Design review: a nanobody against a DUF4440 domain-containing protein from Microbacterium testaceum

Target sequence: MDTEAAWAAERALLRPDVRHDETALRTLLAPDFREFGQSGRAYDRNQMIAALLVSPGEDVPIHLSEQTTLPLGPDTVLLTYLLSHDGRLSRRSSVWRCADGEPRLVFHQGTSVGG
Starting nanobody: EVQLAESGGGLVEPGGSLRLSCAASGRTDGIFFMGWGRQAPGKQRELVATIDLLGGIEYVDSVKGRFTISRDNAKNTVYLQMNSLKPEDTAVYYCNADEFSRILGNEESWGQGTQVTVSS

Here is the predicted structure of the unmutated complex.
């Protein structure tokens, strides 16, 4: 398992150019991808790609801290971190699968901190 | 920030029809879900119909076959056609939008509401 590849892929998804590149997104997101939003809405792969393609593409400074890597199996890793942007904080969790040597995001959820 | 403006509410007899509309303005980039919720006196607000950017639609069972949601993505406007109205549909109807941002997370917005009253 290449956990550095999973972290590189996670950071790539935070970049505006990747978030607006449909081909890159289809490479990075697993066919069975799910995300739960803060409002309780669920997104599958196609919904997430559509949402990302229409979202604002601002390249604003972000900070990651408290990065933790937890192997869940021979090809699967859980990444957690604290994301900071303009004084706003959220805790993020991502499950990456690397069965074919390429990391594919299976699950993501963010939870707002303090509001 | 997203602002939501509803219109089309009113008083109607049972069996009648109303068409609600809601225009989103302000920062509307990233709106993936739009929909309608309602709140009857003494009850919690409930989503009754939603539509996503890809045209995926969900209704609660109590309005299926009677209500139709539609969306004009170019105008950031969502509509609710309400047919065969019943007294139990009486409520304040609220427009709903859910913005997606990978960095900021989802943010849900609600309008100020429009009254729908169904009575003989």
């Amino acid at each position: 398992m290449d956990t550095e590849a999973a972290w590189a892929a996670e950071r790539a998804l935070l970049r505006p150019d990747v978030r607006h590149d449909e081909t890159a997104l289809r490479t990075l997101l697993a066919p069975d991808f799910r995300e739960f939003g803060q409002s309780g809405r669920a997104y599958d792969r196609n919904q997430m790609i559509a949402a990302l393609l229409v979202s604002p593409g601002e390249d604003v400074p972000i900070h990651l801290s408290e990065q933790t890597t937890l192997p869940l199996g021979p090809d699967t890793v859980l990444l957690t971190y604290l994301l900071s942007h303009d004084g706003r904080l959220s805790r993020r969790s991502s499950v990456w699968r690397c069965a074919d040597g390429e990391p594919r995001l299976v699950f993501h959820q963010g939870t707002s901190v303090g509001g | 920030e997203v602002q939501l403006a509803e219109s089309g509410g009113g008083l109607v007899e049972p069996g009648g029809s109303l068409r609600l509309s809601c225009a989103a303005s302000g920062r509307t980039d990233g709106i993936f879900f739009m929909g309608w919720g309602r709140q009857a006196p003494g009850k919690q607000r409930e989503l009754v119909a939603t539509i996503d950017l890809l045209g995926g639609i969900e209704y609660v069972d109590s309005v299926k076959g009677r209500f139709t949601i539609s969306r004009d993505n170019a105008k950031n406007t969502v509509y609710l056609q309400m047919n065969s109205l019943k007294p139990e549909d009486t409520a304040v109807y609220y427009c709903n939008a859910d913005e997606f941002s990978r960095i900021l997370g989802n943010e849900e917005s609600w309008g100020q509401g429009t009254q729908v009253t169904v009575s003989s």

No binding was measured for this review; the structures and the effects described are all computed. Residues are numbered sequentially along each chain as shown.

The modelled site on the target combines three kinds of surface. One is a largely nonpolar patch formed by Y43, M48, A50, A51 and L52, with Q47 beside it. Another is a strand surface rich in charge and polarity, including E35, R41, H85, R88, R92 and H108. The third is a set of loop residues, among them S39, P56 and E58. In the starting binder, F32 and F33 of CDR1 and F100 of CDR3 lay against the first patch or its edge at Y43. L53 and L54 of CDR2 covered V54 and the N46-Q47-A50 stretch. D98 of CDR3 paired with R41, while R102, I103 and L104 ran along the strands.

1. Following G56K in CDR2 and D98E in CDR3, the complex with the target was predicted to be more stable than the parent's, here the starting design. Both replacements were carried forward. G56 had made no steady contact, and K56 came only loosely near the target's D44 and Q47. E98 kept what D98 had: a hydrogen bond to S39, and contact and a salt bridge with R41. Its acid group probably suits the positive charge of R41, but the two replacements were not separated, so neither can be credited alone.

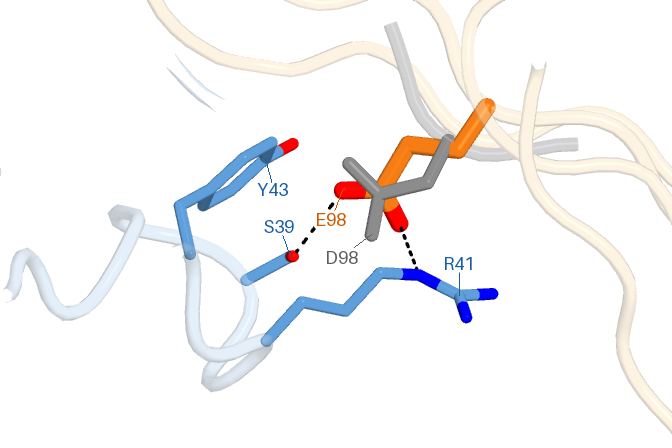
Close-up of D98E near target residues S39, R41 and Y43, with the old side chain in gray, the new one in orange and the target in blue. Here and below, any dashes link polar atoms that lie close in one sampled model; a bond that most other predictions lack is treated as absent in the text.

2. With F100L and N106W, both in CDR3, the binder was predicted to hold the target less firmly, and the parent stayed as it was. F100 had rested against the target's Y43, M48, A51 and L52; L100 kept only A51 and L52. W106 gave up N106's hydrogen bond to S39 but spread over E35, G37, Y43, M48 and A51. Elsewhere, G30 lost its backbone hydrogen bond with V54, and R102 its salt bridge with E35. Leucine's smaller, non-aromatic side chain may fill the patch less well, though the tryptophan changed at the same time.

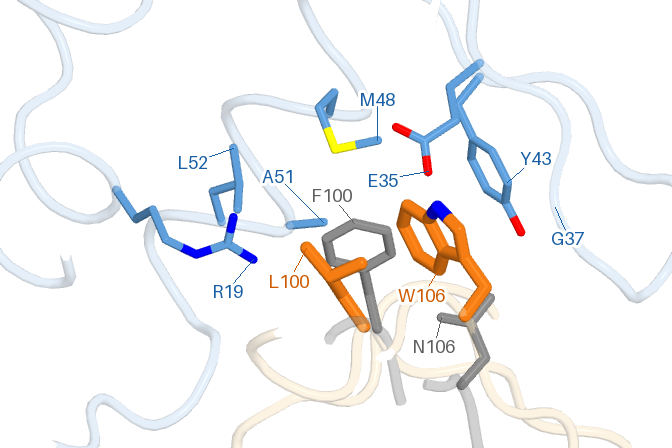
Close-up of F100L and N106W near target residues E35, Y43, M48, A51 and L52.

3. There was reason to expect that D52A and L54F in CDR2, together with F100R in CDR3, would make binding to the target much weaker. The parent was kept. In it, D52 hydrogen-bonded to the target's Q47, L54 covered N46, Q47 and A50, and F100 filled the patch from Y43 to L52. The model did not settle on a dependable placement for this candidate, so its new contacts cannot be read. Placing a positive charge against a mostly nonpolar patch is a plausible problem, but the three replacements cannot be told apart.

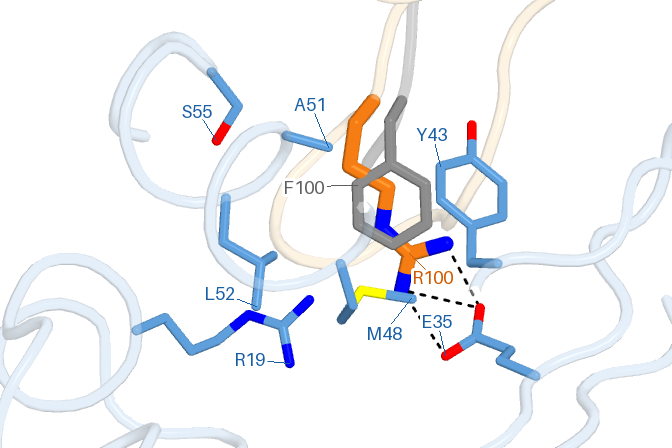
Close-up of F100R near target residues E35, Y43, M48, A51 and L52.

4. The complex formed by the target and the binder bearing F32I in CDR1 and F100V in CDR3 was predicted to be much looser than with the parent, which remained in place. Both phenylalanines had served the same region of the target: F32 touched Y43, Q47, A50 and A51, and F100 touched Y43, M48, A51 and L52. Again the modelled placement was too uncertain to show what replaced those contacts. Both new side chains are nonpolar but smaller and without a ring, so lost bulk or aromaticity may matter here; the share of each is unknown.

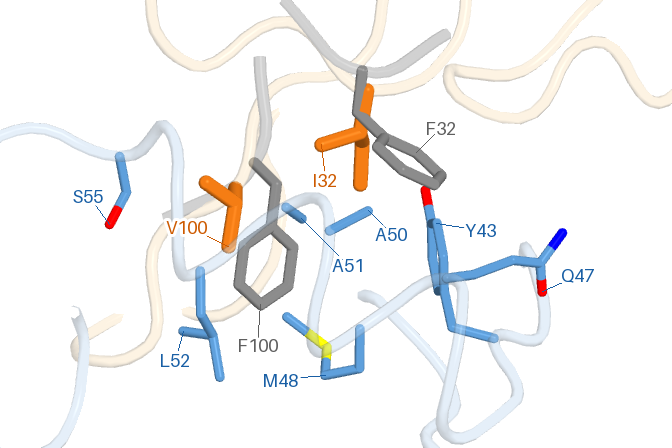
Close-up of F32I and F100V near target residues Y43, Q47, M48, A50, A51 and L52.

5. Following E99R, R102F and L104R, all in CDR3, the complex with the target was predicted to be more stable. All three replacements joined the parent. R99 came only loosely near P56. R102 had made a salt bridge with the target's E35 and a hydrogen bond to H108; F102 gave these up, kept contact with R19 and H108, and reached L14 and L52. The backbone hydrogen bond to R92 remained. R104 still lay against H85 and gained a salt bridge with D86 and a backbone hydrogen bond to R88, despite the like charge of R88 nearby. The nonpolar ring near L14 and L52, and the new charge pair with D86, may both have helped, but their effects were not isolated.

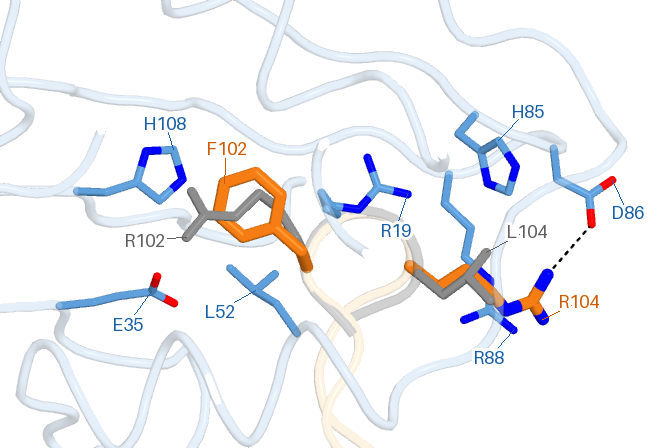
Close-up of R102F and L104R near target residues R19, E35, L52, H85, D86, R88 and H108.

6. With L53A in CDR2 and F100G in CDR3, the binder was predicted to hold the target far less firmly, and the parent was retained. L53 had covered the target's V54, whereas A53 made no steady contact. F100's broad contact with Y43, M48, A51 and L52 shrank to a loose approach to Y43 and S55. A new salt bridge between R104 and E58 did not offset the change. The likeliest reason is the loss of nonpolar side chain at both positions, with no way to divide the effect between them.

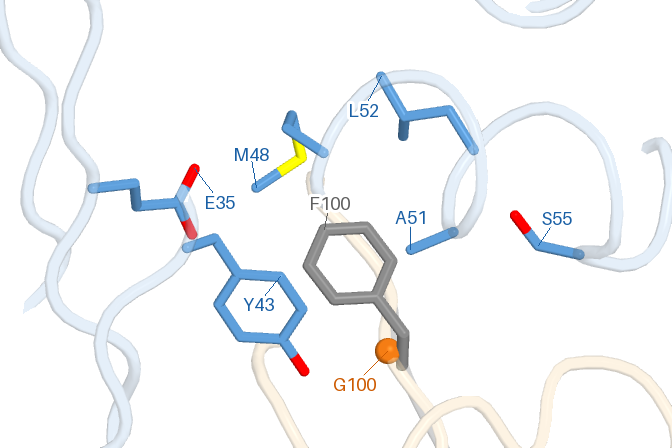
Close-up of F100G near target residues Y43, M48, A51, L52 and S55.

7. There was reason to expect that F32R in CDR1, made alone, would make binding to the target much weaker. The parent stood. F32 had lain against the target's Y43, Q47, A50 and A51. R32 formed a hydrogen bond to Y43 and stayed against Y43 and A51, but lost Q47 and A50. Small gains appeared nearby, with L53 reaching A50 and F100 reaching S55. Because nothing else was changed, the predicted penalty belongs to this replacement. A charged side chain probably suits this mostly nonpolar surface poorly, even with a hydrogen bond in return.

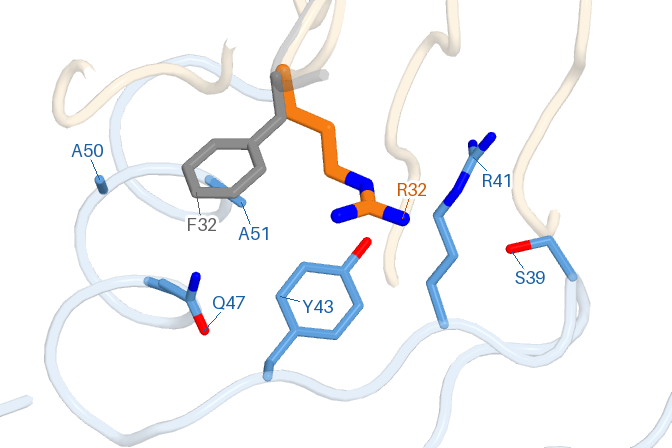
Close-up of F32R near target residues Y43, Q47, A50 and A51.

8. The complex formed by the target and the binder bearing F32G in CDR1 and F100E in CDR3 was predicted to be much looser than with the parent, which was left unchanged. G32 kept only a loose approach to the target's A51. E100 still touched Y43, M48 and A51, but lost L52 and brought its negative charge close to that of E35. Repulsion between these like charges is a reasonable inference. The loss of the ring at position 32 came with it, however, so the result cannot be assigned to either position.

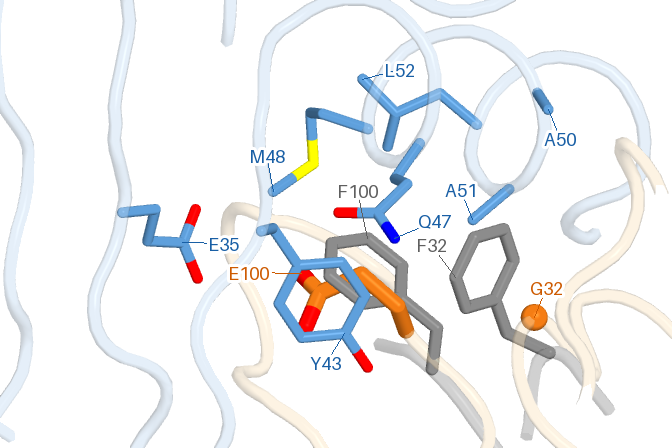
Close-up of F32G and F100E near target residues E35, Y43, Q47, M48, A50, A51 and L52.

9. Following G105P in CDR3, a single replacement, the complex with the target was predicted to be more stable. P105 was carried forward. G105 had only a loose approach to the target's Q38, while P105 rested firmly against it. Nearby, F102 reached E35, I103 gained a backbone hydrogen bond to Q38, and R104 touched R88. There were costs too: E98 lost its hydrogen bond to S39, and R104 its salt bridge with D86. Proline has a side chain to offer Q38 where glycine has none, which may account for part of the gain.

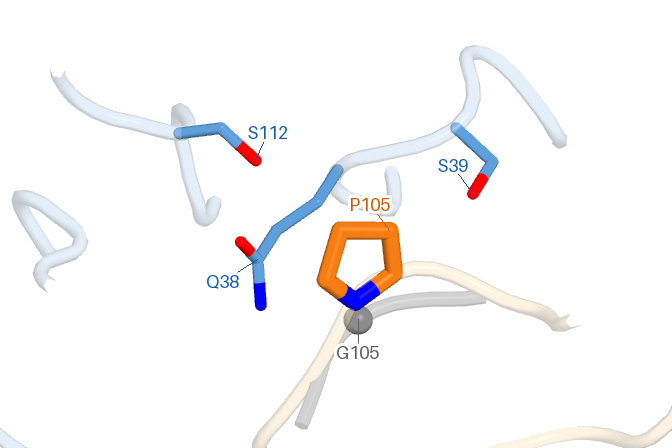
Close-up of G105P near target residues Q38, S39 and S112.

10. With F33E in CDR1 and F102A in CDR3, the binder was predicted to hold the target far less firmly, so the parent was kept. F33 had touched the target's R41 and Y43; E33 formed a salt bridge with R41 but lost Y43. F102 had covered L14, R19, E35, L52 and H108, whereas A102 touched only E58, and its backbone hydrogen bond moved from R92 to R19. The small alanine probably leaves much of that surface uncovered. The charge introduced at position 33 remains a possible contributor.

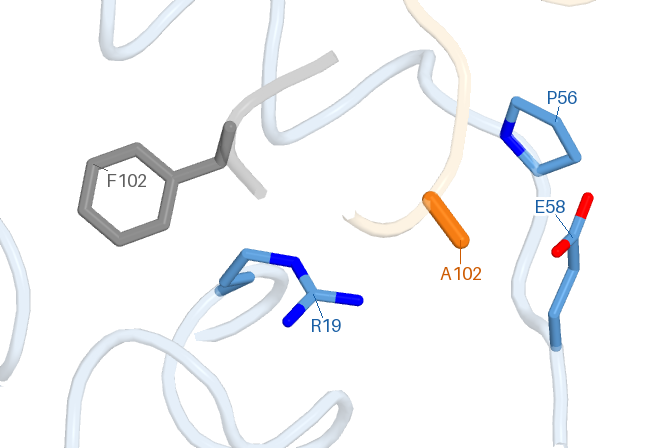
Close-up of F102A near target residues R19, P56 and E58, with the old binder laid onto the new pose.

11. There was reason to expect that F32Y in CDR1 and F100R in CDR3 would make binding to the target much weaker. The parent did not change. Y32 kept all of F32's contacts, with the target's Y43, Q47, A50 and A51. R100 gained a salt bridge with E35 and kept Y43 and A51, but no longer touched M48 or L52. The contacts point toward R100, whose charge may be a poor exchange for nonpolar cover. That remains an inference, since Y32 was not tested alone.

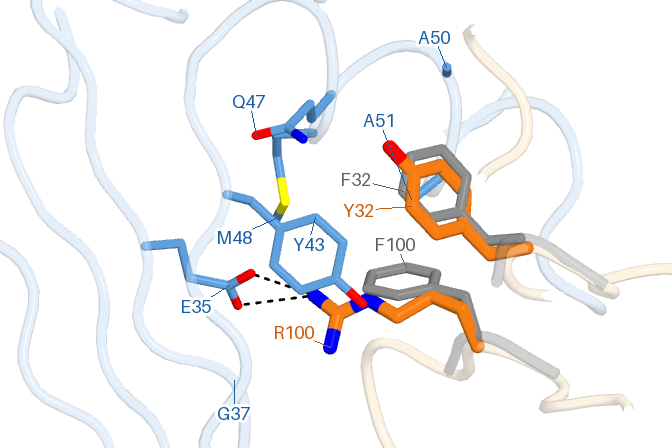
Close-up of F32Y and F100R near target residues E35, Y43, Q47, M48, A50 and A51.

12. The complex formed by the target and the binder bearing L54V in CDR2 and I103H in CDR3 was predicted to be looser than with the parent, which again stayed. V54 approached the target's N46, Q47 and A50 only loosely, where L54 had rested against all three. H103 kept the backbone hydrogen bonds to Q38 and R92, but its side chain touched only H85, losing R19, E58, I62 and L83. A more polar side chain may suit the I62-L83 area less well than isoleucine, though the shorter V54 could also have contributed.

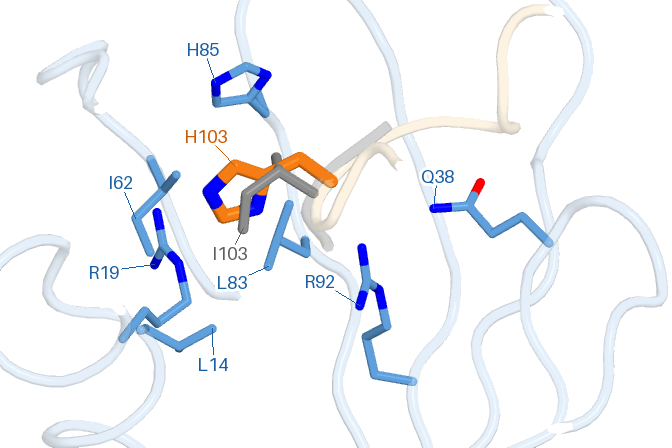
Close-up of I103H near target residues R19, Q38, I62, L83, H85 and R92.

13. Following D29N in CDR1 and L54F in CDR2, the complex with the target was predicted to be much less stable, and the parent was retained. D29 had rested against the target's P56; N29 came only loosely near V54 and P56. F54 kept N46 and A50 but lost Q47. R104 gained a salt bridge with E58. The larger ring at position 54 may fit less well than leucine, but these modest contact changes do not fully explain so large a predicted loss.

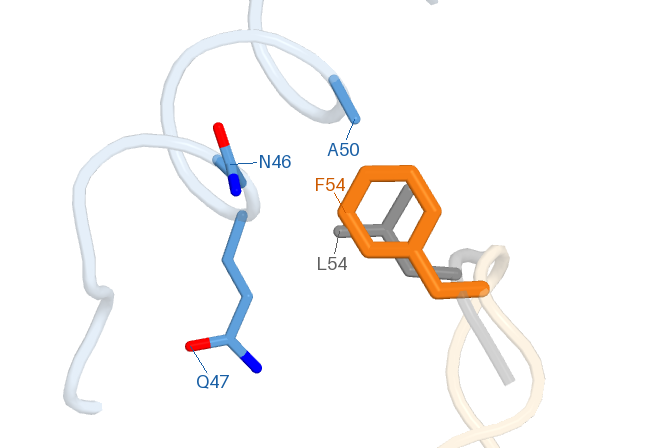
Close-up of L54F near target residues N46, Q47 and A50.

14. With G30L and F33L in CDR1 and L54V in CDR2, the binder was predicted to hold the target far less firmly. The parent remained. G30's backbone hydrogen bond with the target's V54 disappeared, and L30 lay against P56 instead. L33 kept R41 but lost Y43, and V54 of the binder kept only Q47 of L54's three partners. Smaller side chains at positions 33 and 54 plausibly cover less of the target, but three replacements together leave the main cause open.

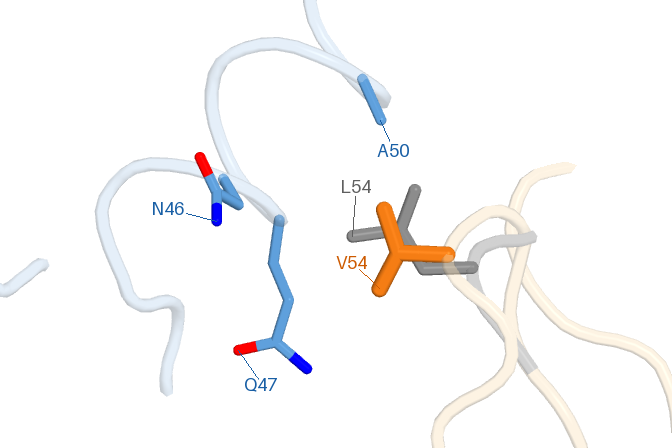
Close-up of L54V near target residues N46, Q47 and A50.

15. There was reason to expect that F32T in CDR1, with E98D and N106H in CDR3, would make binding to the target much weaker. The parent was unchanged. T32 formed a hydrogen bond to Y43 but lost Q47 and A50. D98 preserved the salt bridge with R41. H106 rested against Q38 and S39, without N106's backbone hydrogen bond to S39 or its hydrogen bond to Y43. Losing the large nonpolar ring at position 32 is a likely contributor, but not an isolated one.

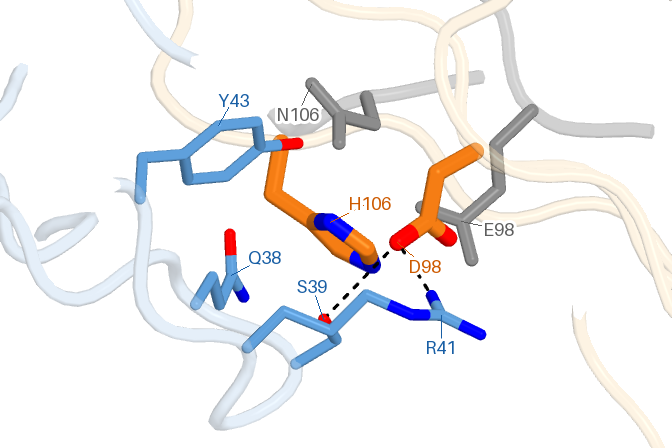
Close-up of E98D and N106H near target residues Q38, S39, R41 and Y43.

16. The complex formed by the target and the binder bearing D29F in CDR1 and F100W in CDR3 was predicted to be much looser than with the parent. F29 still lay against the target's P56. W100 kept Y43, M48, A51 and L52, and added S55. Losses appeared farther along CDR3: F102 left E35, R104 left R88, and P105 left Q38. The direct contacts at the two changed positions do not explain the result.

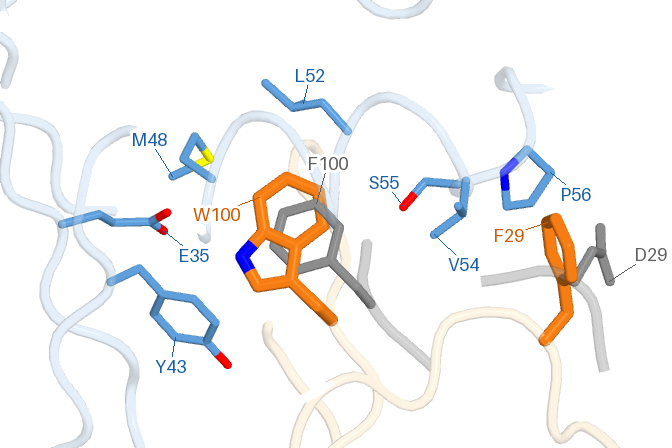
Close-up of D29F and F100W near target residues Y43, M48, L52, S55 and P56.

The best design overall was therefore the candidate completed by G105P. It carries G56K, D98E, E99R, R102F, L104R and G105P, and was predicted to bind far more strongly than the starting nanobody.

Final sequence: EVQLAESGGGLVEPGGSLRLSCAASGRTDGIFFMGWGRQAPGKQRELVATIDLLGKIEYVDSVKGRFTISRDNAKNTVYLQMNSLKPEDTAVYYCNAERFSFIRPNEESWGQGTQVTVSS

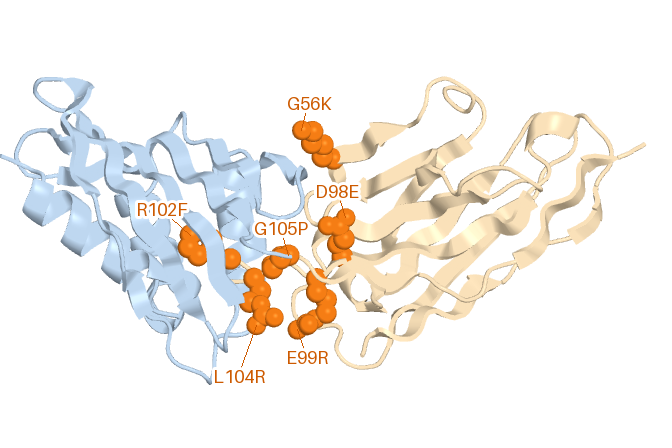
The whole final complex, with the target in pale blue, the binder in pale orange and the side chains that differ from the start as orange spheres.

For this target, the predictions favor a binder that keeps broad aromatic cover over the patch around Y43, M48, A51 and L52. At position 32, phenylalanine is the best-supported choice: arginine alone was predicted to be much worse, and isoleucine, glycine, threonine and tyrosine each appeared in losing combinations. Phenylalanine is also favored at position 100. Smaller, charged and even tryptophan replacements all came with predicted losses, but never alone, so that lesson is less certain.

Around this core, the predictions favor leucine at 53 and 54, phenylalanine at 33 and 102, and isoleucine at 103, facing their mixed nonpolar and polar surroundings. An acid at 98 suits R41; glutamate was part of a favorable pair of replacements, but its advantage over aspartate was not isolated. Proline at 105, beside Q38, has the clearest support of any gain because it was tested alone. Asparagine at 106 is worth keeping for its hydrogen bonds to S39 and Y43, and G30 for its backbone bond with V54, though neither was tested by itself. Arginine at 104 came with a favorable combination, so its own value is unsettled.

The main things to avoid are charge at position 32 and, more tentatively, charge at 100 or loss of side-chain bulk at 53, 100 and 102. A new hydrogen bond or salt bridge should not be assumed to repay lost nonpolar cover: R32 gained a hydrogen bond, and R100 in one candidate gained a salt bridge, yet both candidates were predicted to bind much more weakly.